Mutations in a nanobody designed against a sigma-70 region 4 protein

The target was an RNA polymerase sigma-70 region 4 domain-containing protein from a Mycoplasmatota bacterium.

Target sequence: MSVSKFTYKTFQSYSEIKDEISYLELREYVLKNLNTRGNTEEELQSIHERLPELRKVLVTIESKIEEFSKENDKQYQVLFLKIIKKKSYYQIASEVDYSVRHIQRICTEFKRATKAVA

Starting nanobody, numbered sequentially along the chain: DVQLVESGGGLVQAGGSLGLSCAASGTSISGANMGWYRQAPGKQREMVATSKKRGFSEYADSAKGRFTISRDNAKNTVYLQMNSLKPEDTAVYYCNYNAGGIYRGGPQYWGQGTQVTVSS

Backbone model:
């Protein structure tokens, strides 16, 4: 996935990408440190190519939240709780002194701001 | 060189209160997410509370409503106020400094810990 192009689906899959990174890191450890039979070099090379790309996607999501929020700490908190922690709008409203409708508006505006021009 | 020094641990009766402090030196906490973690005998270290650099806090479910994390950037110190203490809160409490991203490397430091013991 290119760093220069983001979609709303990418932000919705933050936790899935994090889980894939964890799986690949474990798989890499197993391949390097346990005596296995067969050809492991192709799989290790694939992991070594994929891990940096996945990590870059997560770093980029974090950066986009920072850029959109600027100095607005409550707006940052809303996006952190929604995108990184995957909380519901109701849960976010109980933690941030905003209405559910205001929280929804922040998330919609973030989605629009991070869409590629298409 | 960065150092984190915890203080305020001790023995307290169930239902009591205890305040922990973590003084940082060698770096400013204003640019970092600060946290309190704890480890009870035979258990893994777990998050208790974090103070995010953006000015909000997160709490473990076991700490919500009873514990309050706060920071004083001018004094370079992070606090954990623990109220309504229970025997299950008995653990070594560690201060954590993290200026890195989730998967991007960055400075992370731990204190040596302070023992909290809650008697029934």
């Amino acid at each position: 996935m290119s760093v220069s192009k983001f979609t709303y689906k990418t932000f919705q899959s933050y936790s899935e990408i994090k889980d894939e990174i964890s799986y690949l890191e474990l798989r890499e450890y197993v391949l390097k440190n346990l005596n296995t039979r067969g050809n492991t070099e192709e799989e290790l090379q694939s992991i070594h190519e994929r891990l940096p790309e996945l990590r870059k996607v997560l770093v980029t999501i974090e950066s986009k939240i920072e850029e959109f929020s600027k100095e607005n700490d409550k707006q940052y908190q809303v996006l952190f709780l929604k995108i990184i922690k995957k909380k519901s709008y109701y849960q976010i409203a109980s933690e941030v002194d905003y209405s559910v409708r205001h929280i929804q508006r922040i998330c919609t505006e973030f989605k629009r701001a991070t869409k590629a021009v298409a | 060189d960065v150092q984190l020094v915890e203080s305020g641990g001790g023995l307290v009766q169930a239902g009591g209160s205890l305040g922990l402090s973590c003084a940082a030196s060698g770096t400013s906490i204003s640019g970092a997410n600060m946290g309190w973690y704890r480890q009870a005998p035979g258990k893994q270290r777990e998050m208790v509370a974090t103070s995010k650099k953006r000015g909000f806090s997160e709490y473990a479910d076991s700490a919500k409503g009873r514990f309050t994390i706060s920071r004083d950037n001018a004094k370079n110190t992070v606090y954990l106020q623990m109220n309504s203490l229970k025997p299950e809160d008995t653990a070594v409490y560690y201060c954590n400094y993290n200026a890195g991203g989730i998967y991007r490397g960055g400075p992370q430091y731990w204190g040596q810990g302070t023992q909290v013991t809650v008697s029934s």

All structures and binding effects described here were computed, and none was measured in an experiment.

The first design, E58K/I102V, changed two nanobody loops. In CDR2, E58 had rested against target F80. In CDR3, I102 had touched target Y14 and E62, with a backbone hydrogen bond to the latter. The predicted interface was far worse than that of the parent sequence, at this point the starting nanobody. The complex could not be placed reliably, and the charge reversal could not be separated from the shortening at position 102.

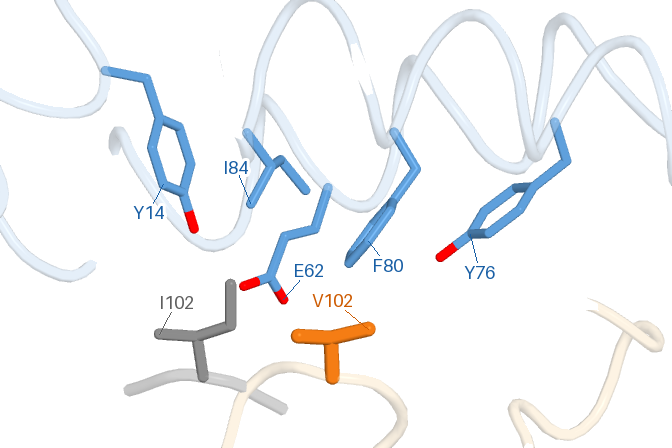
I102V is overlaid on the parent pose near target Y14, E62 and F80, with the old side chain gray, the new one orange and target residues blue. The close-ups each come from a single predicted structure, whose polar contacts are dashed; the text counts only contacts that most of the models share.

E58R/G101I/I102M altered the same two residues along with G101, which had only grazed target E62. It was expected to weaken binding greatly, and no dependable pose emerged. Both designs so far had put a positive charge at position 58, a possible liability, although neither tested it alone.

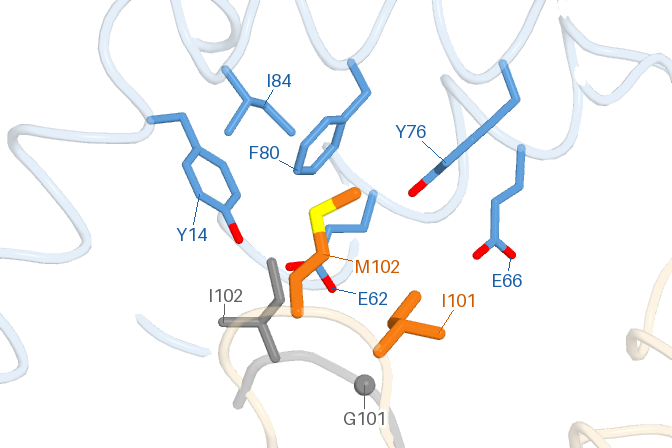
I102M and G101I are shown near target Y14, E62 and E66.

R54K/F56Y/Y103G replaced three well-connected residues. R54 had formed salt bridges with target E66 and D73, hydrogen-bonded to the K70 backbone and lain against D73 and Y76. F56 had contacted target Y76, Q77 and F80, while Y103 had covered target I21, R55 and L58. Per the model, binding fell steeply, leaving no settled arrangement. Lysine has fewer hydrogen-bond donors than arginine and glycine has no side chain, so several contacts may have failed together.

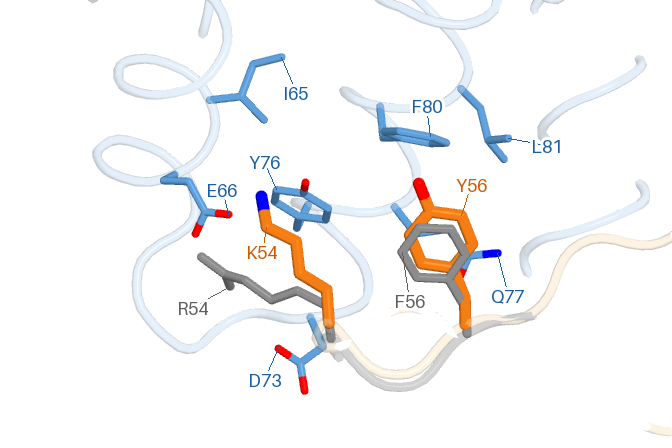
R54K and F56Y are overlaid on the parent pose near target E66, D73, Y76 and F80.

K52Y replaced a CDR2 lysine that had leaned on target F80. The variant's predicted engagement with the target intensified, and it became the parent sequence. Y52 still touched F80, while nanobody E58 lost its contact with that ring. An aromatic side chain probably made a better neighbor for the phenylalanine than a flexible, charged one.

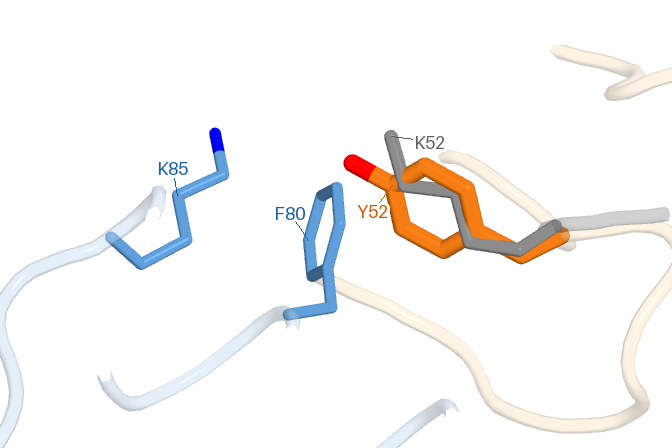
K52Y is shown with target F80 and K85.

F56A/R104D removed the ring lying against target Y76, Q77 and F80, and reversed the charge of an arginine touching target V59. The computed interface was much poorer than the parent's, with no trustworthy pose. Lost nonpolar surface or a new carboxylate near acidic target E62 could each have contributed.

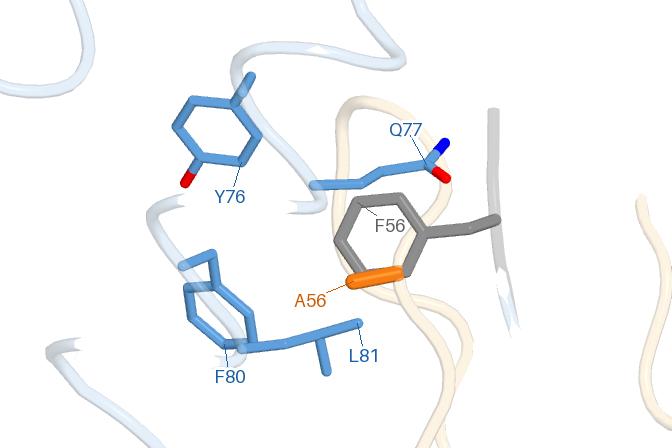
F56A is shown with target Y76, Q77 and F80.

F56Q changed only the phenylalanine at that patch. It was expected to weaken binding sharply, and the nanobody could not be positioned with confidence. A polar amide apparently could not replace a flat, hydrophobic ring among the target's aromatic residues.

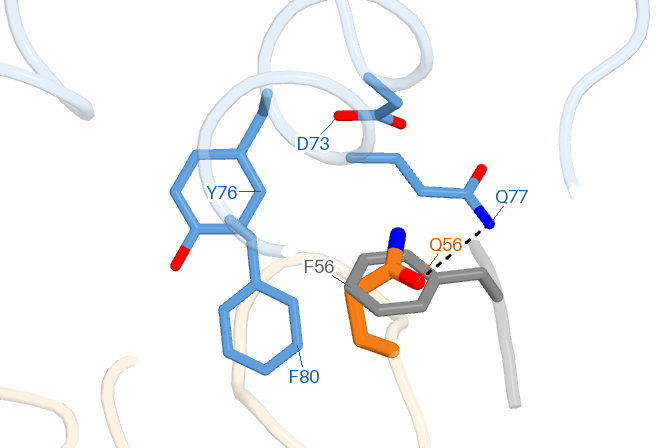
F56Q is shown with target D73, Y76, Q77 and F80.

R104G removed the side chain that had met target V59. Modelled binding moved neither up nor down appreciably, and the parent sequence was retained. G104 only brushed target V59 and E62, while nanobody Y103 gained a contact with target K18. The arginine therefore seemed dispensable.

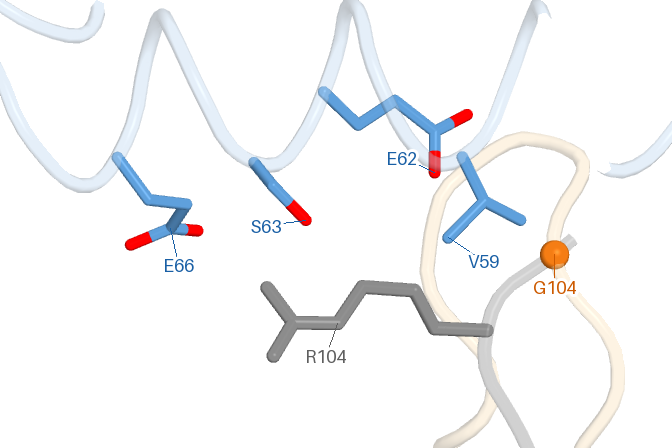
R104G is shown with target V59, E62 and E66.

In the parent sequence, E58 now formed a salt bridge with target K85, and Y103 touched target R55 and L58 while hydrogen-bonding to E62 through its backbone. E58A/Y103K replaced both. Predicted engagement faded markedly, and no reliable complex was found. Alanine could not keep the salt bridge, and lysine brought a positive charge toward target R55, but their separate costs were unknown.

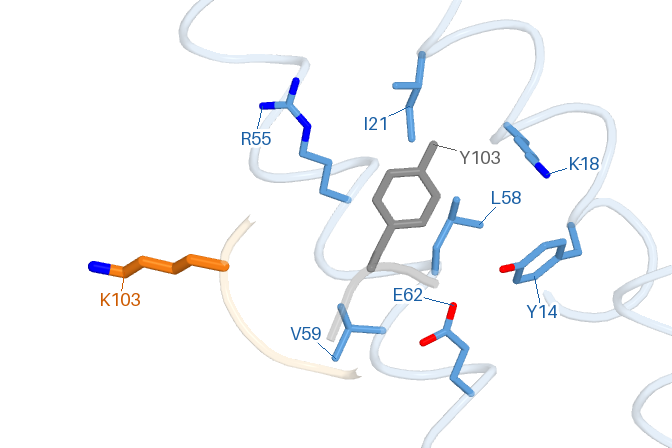
Y103K is overlaid on the parent pose near target R55, L58 and E62.

Y52H/E58L/Y103W changed those two positions again, together with the tyrosine beside target F80. The predicted interface was better than the parent's, and this design became the parent sequence. H52 reached target Y76 as well as F80, and L58 settled against F80 with the K85 salt bridge gone. W103 kept the backbone bond to target E62, hydrogen-bonded to Y14 and contacted K18, I21 and L58. Leucine plausibly suited the aromatic patch, while the indole offered both a broad surface and a hydrogen-bond donor. No single mutation could be credited, but the salt bridge was evidently not essential.

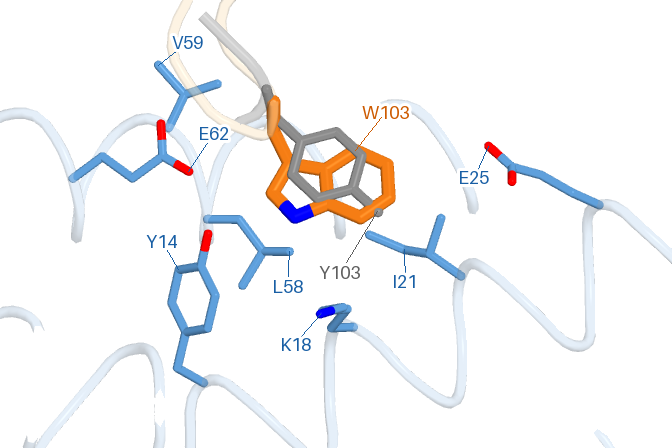
Y103W is shown with target Y14, K18, I21, L58 and E62.

A99S added a hydroxyl to a CDR3 residue with no consistent target contact. It was expected to leave binding about as it was, and was not kept. S99 also stayed clear of the target, which probably explained the tolerance. Nearby, W103 gained a contact with target R55 but lost its backbone bond to E62, and I102 lost a contact with target I84.

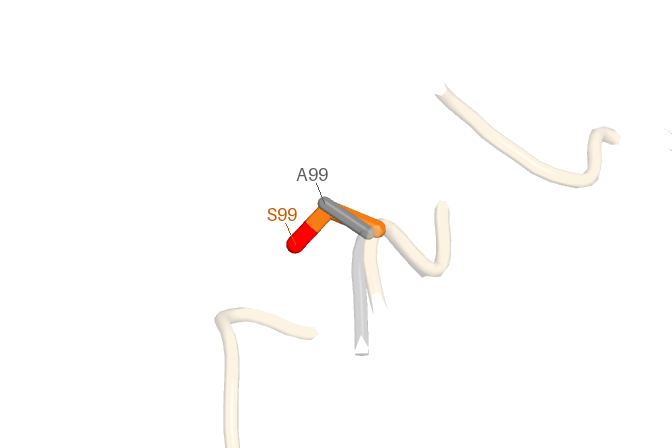
A99S is shown with no target residue close enough to draw.

F56Y added a hydroxyl to the ring against target Y76, Q77 and F80. Per the model, binding dropped far below that of the parent sequence, and the pose became uncertain. Aromatic character alone was thus insufficient. The site may have lacked room or a hydrogen-bond partner for the extra oxygen.

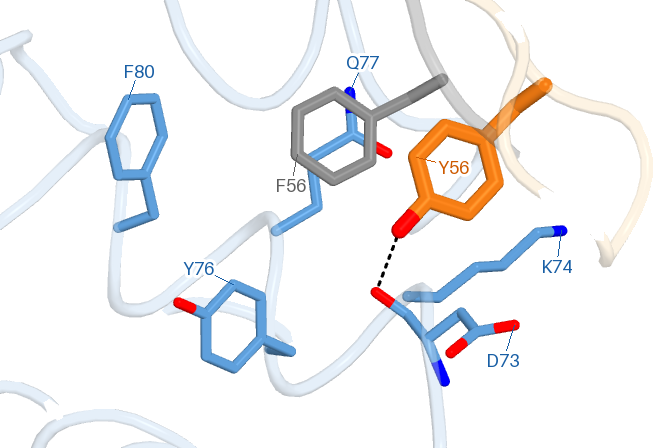
F56Y is shown with target D73, Y76, Q77 and F80.

R54Y/F56I/I102L replaced that ring, the arginine that engaged target K70, D73 and Y76, and the isoleucine that touched target I84 and bonded to E62 through its backbone. Computed engagement faded greatly, and the nanobody adopted a different pose. Y54 lay against target I21, R55 and L58, I56 against target R55, K56 and V59, and L102 against target Y14 and F80. CDR2 had moved to the surface formerly held by CDR3, suggesting that its original side chains had helped set the orientation.

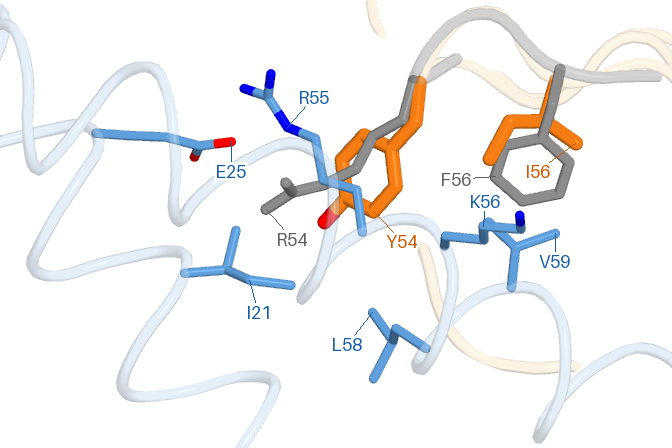
R54Y and F56I are shown near target I21, R55, L58 and V59, with the old binder overlaid on the variant's pose.

F56P put proline in place of the ring contacting target Y76, Q77 and F80. The modelled interface was far worse than the parent's, and no convincing placement remained. Proline offered much less reach and may also have distorted the loop.

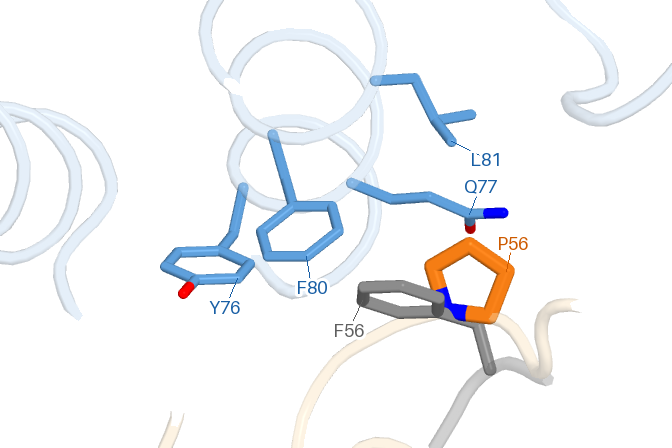
F56P is overlaid on the parent pose near target Y76, Q77 and F80.

F56M presented the same three target residues with a flexible, nonpolar chain. It was expected to weaken binding severely, again without a well-defined complex. Hydrophobicity and similar bulk were apparently not enough, which pointed to a need for the shape of the phenyl ring itself.

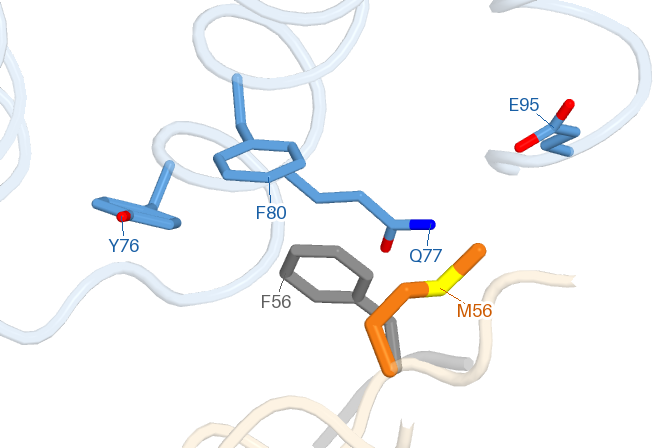
F56M is overlaid on the parent pose near target Y76, Q77 and F80.

I102M replaced the isoleucine that touched target I84 and made a backbone bond to E62. Predicted binding stayed roughly level, and the parent sequence stood. M102 made no lasting target contact, and W103 also lost its backbone bond to E62. The contacts did not explain why these losses cost so little.

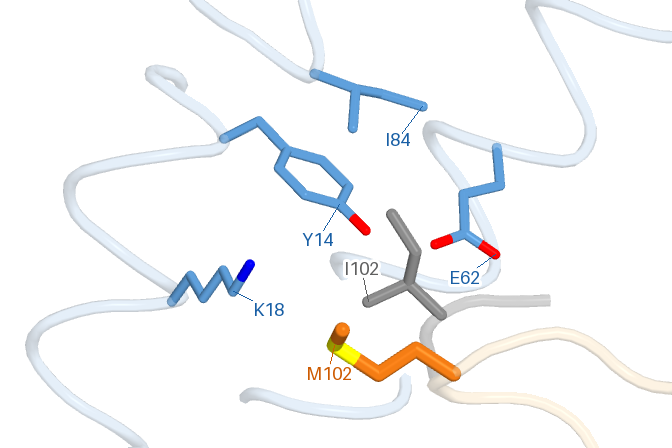
I102M is shown with target Y14, E62 and I84.

H52R/W103Y exchanged the histidine against target Y76 and F80 and the tryptophan spanning target Y14, K18, I21, L58 and E62. Modelled engagement declined steeply, with no credible pose. Tyrosine had served at position 103 earlier, which cast some suspicion on the long, charged arginine, but the loss of the indole may have mattered too.

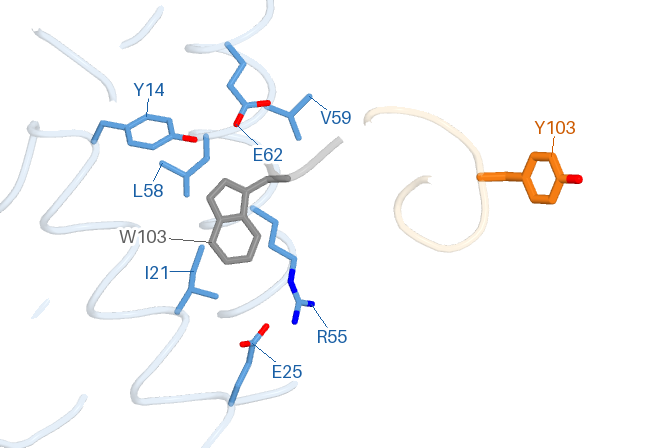
W103Y is overlaid on the parent pose near target Y14, I21, L58 and E62.

R104T/G105P changed an arginine that touched target V59 and now formed a salt bridge with E66, along with a glycine that had no steady contact. The predicted interface improved on the parent's, and both mutations were carried forward. T104 kept the V59 contact and hydrogen-bonded to target E62 through both its backbone and its side chain, while P105 only skimmed V59. Elsewhere, H52 gained a hydrogen bond to target Y76, W103 added contacts with target R55 and E62, and I102 left target I84. Threonine's short hydroxyl-bearing side chain seemed well placed for the carboxylate, and proline may have stiffened the loop, though neither was tested alone.

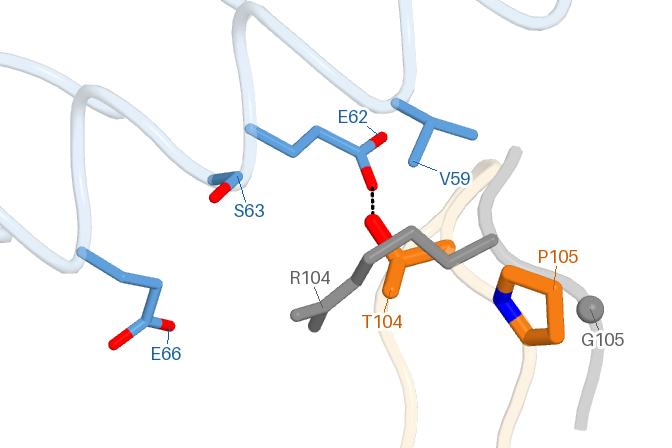
R104T and G105P are shown with target V59, E62 and E66.

R54N/F56S/T104K removed the arginine paired with target E66 and D73, the ring against target Y76, Q77 and F80, and the threonine bonded to target E62. It was expected to weaken binding greatly, and yielded no firm pose. Given the earlier single mutations, losing F56 could have been sufficient, so little could be inferred about the other two.

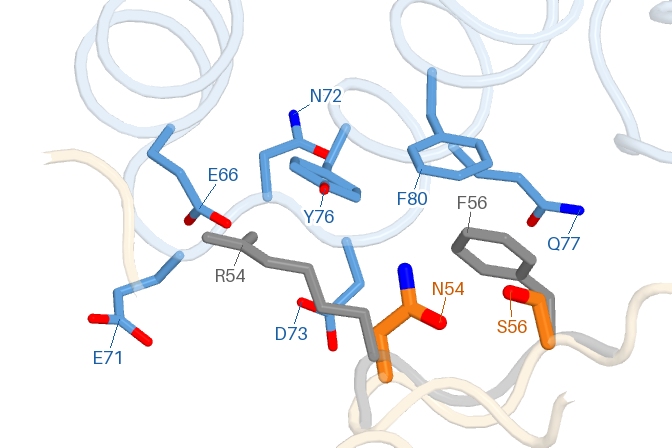
R54N and F56S are overlaid on the parent pose near target E66, D73, Y76 and F80.

K53R/F56Q combined a change to a lysine at the fringe of target E66 with replacement of the same ring. Per the model, binding moved far downward, and the nanobody's position was unresolved. F56Q had done likewise alone in an earlier parent, and the arginine evidently did not compensate.

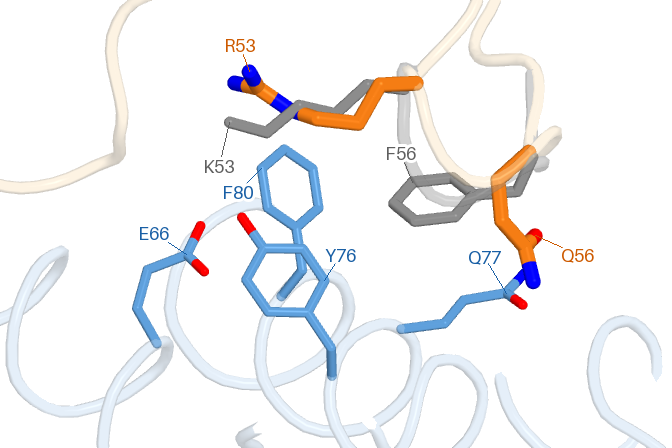
F56Q and K53R are overlaid on the parent pose near target E66, Y76, Q77 and F80.

The best design overall carried K52H/E58L/Y103W/R104T/G105P. It had a confidently modelled interface and was predicted to bind far better than the starting nanobody.

Final sequence: DVQLVESGGGLVQAGGSLGLSCAASGTSISGANMGWYRQAPGKQREMVATSHKRGFSLYADSAKGRFTISRDNAKNTVYLQMNSLKPEDTAVYYCNYNAGGIWTPGPQYWGQGTQVTVSS

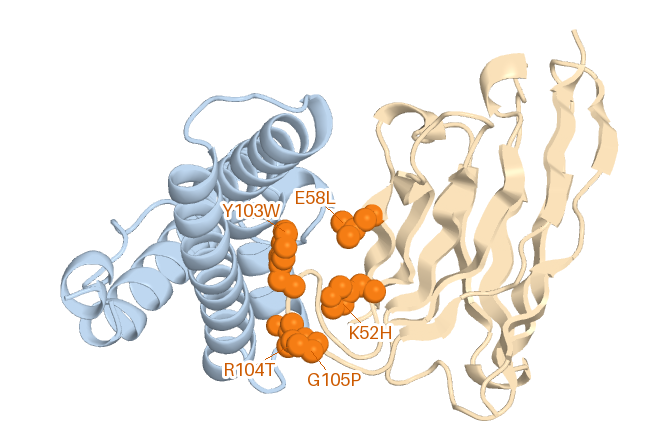
The final complex is shown with the target pale blue, the binder pale orange and the side chains that differ from the start as orange spheres.

The predictions favored a binder that held two helical patches on this target. At target Y76, Q77 and F80, the clearest requirement was phenylalanine at nanobody position 56, where tyrosine, methionine, glutamine and proline each brought a large predicted loss. Around it, they favored a ring at position 52 and accommodated leucine at 58, both against target F80. Nanobody R54 paired with target E66 and D73 and appeared worth keeping, although it was never changed without F56.

At the second patch, the predictions favored a large aromatic residue at position 103, with tryptophan covering target Y14, I21, R55 and L58 in the best design. The pair T104 and P105 followed it, with the threonine supplying hydrogen bonds to target E62. Positions 99 and 102 tolerated the single mutations tried. Beyond any replacement of F56, the changes to treat with caution were arginine at 52, a positive charge at 58 and loss of the ring at 103, each of which appeared only alongside other mutations in designs predicted to bind far worse.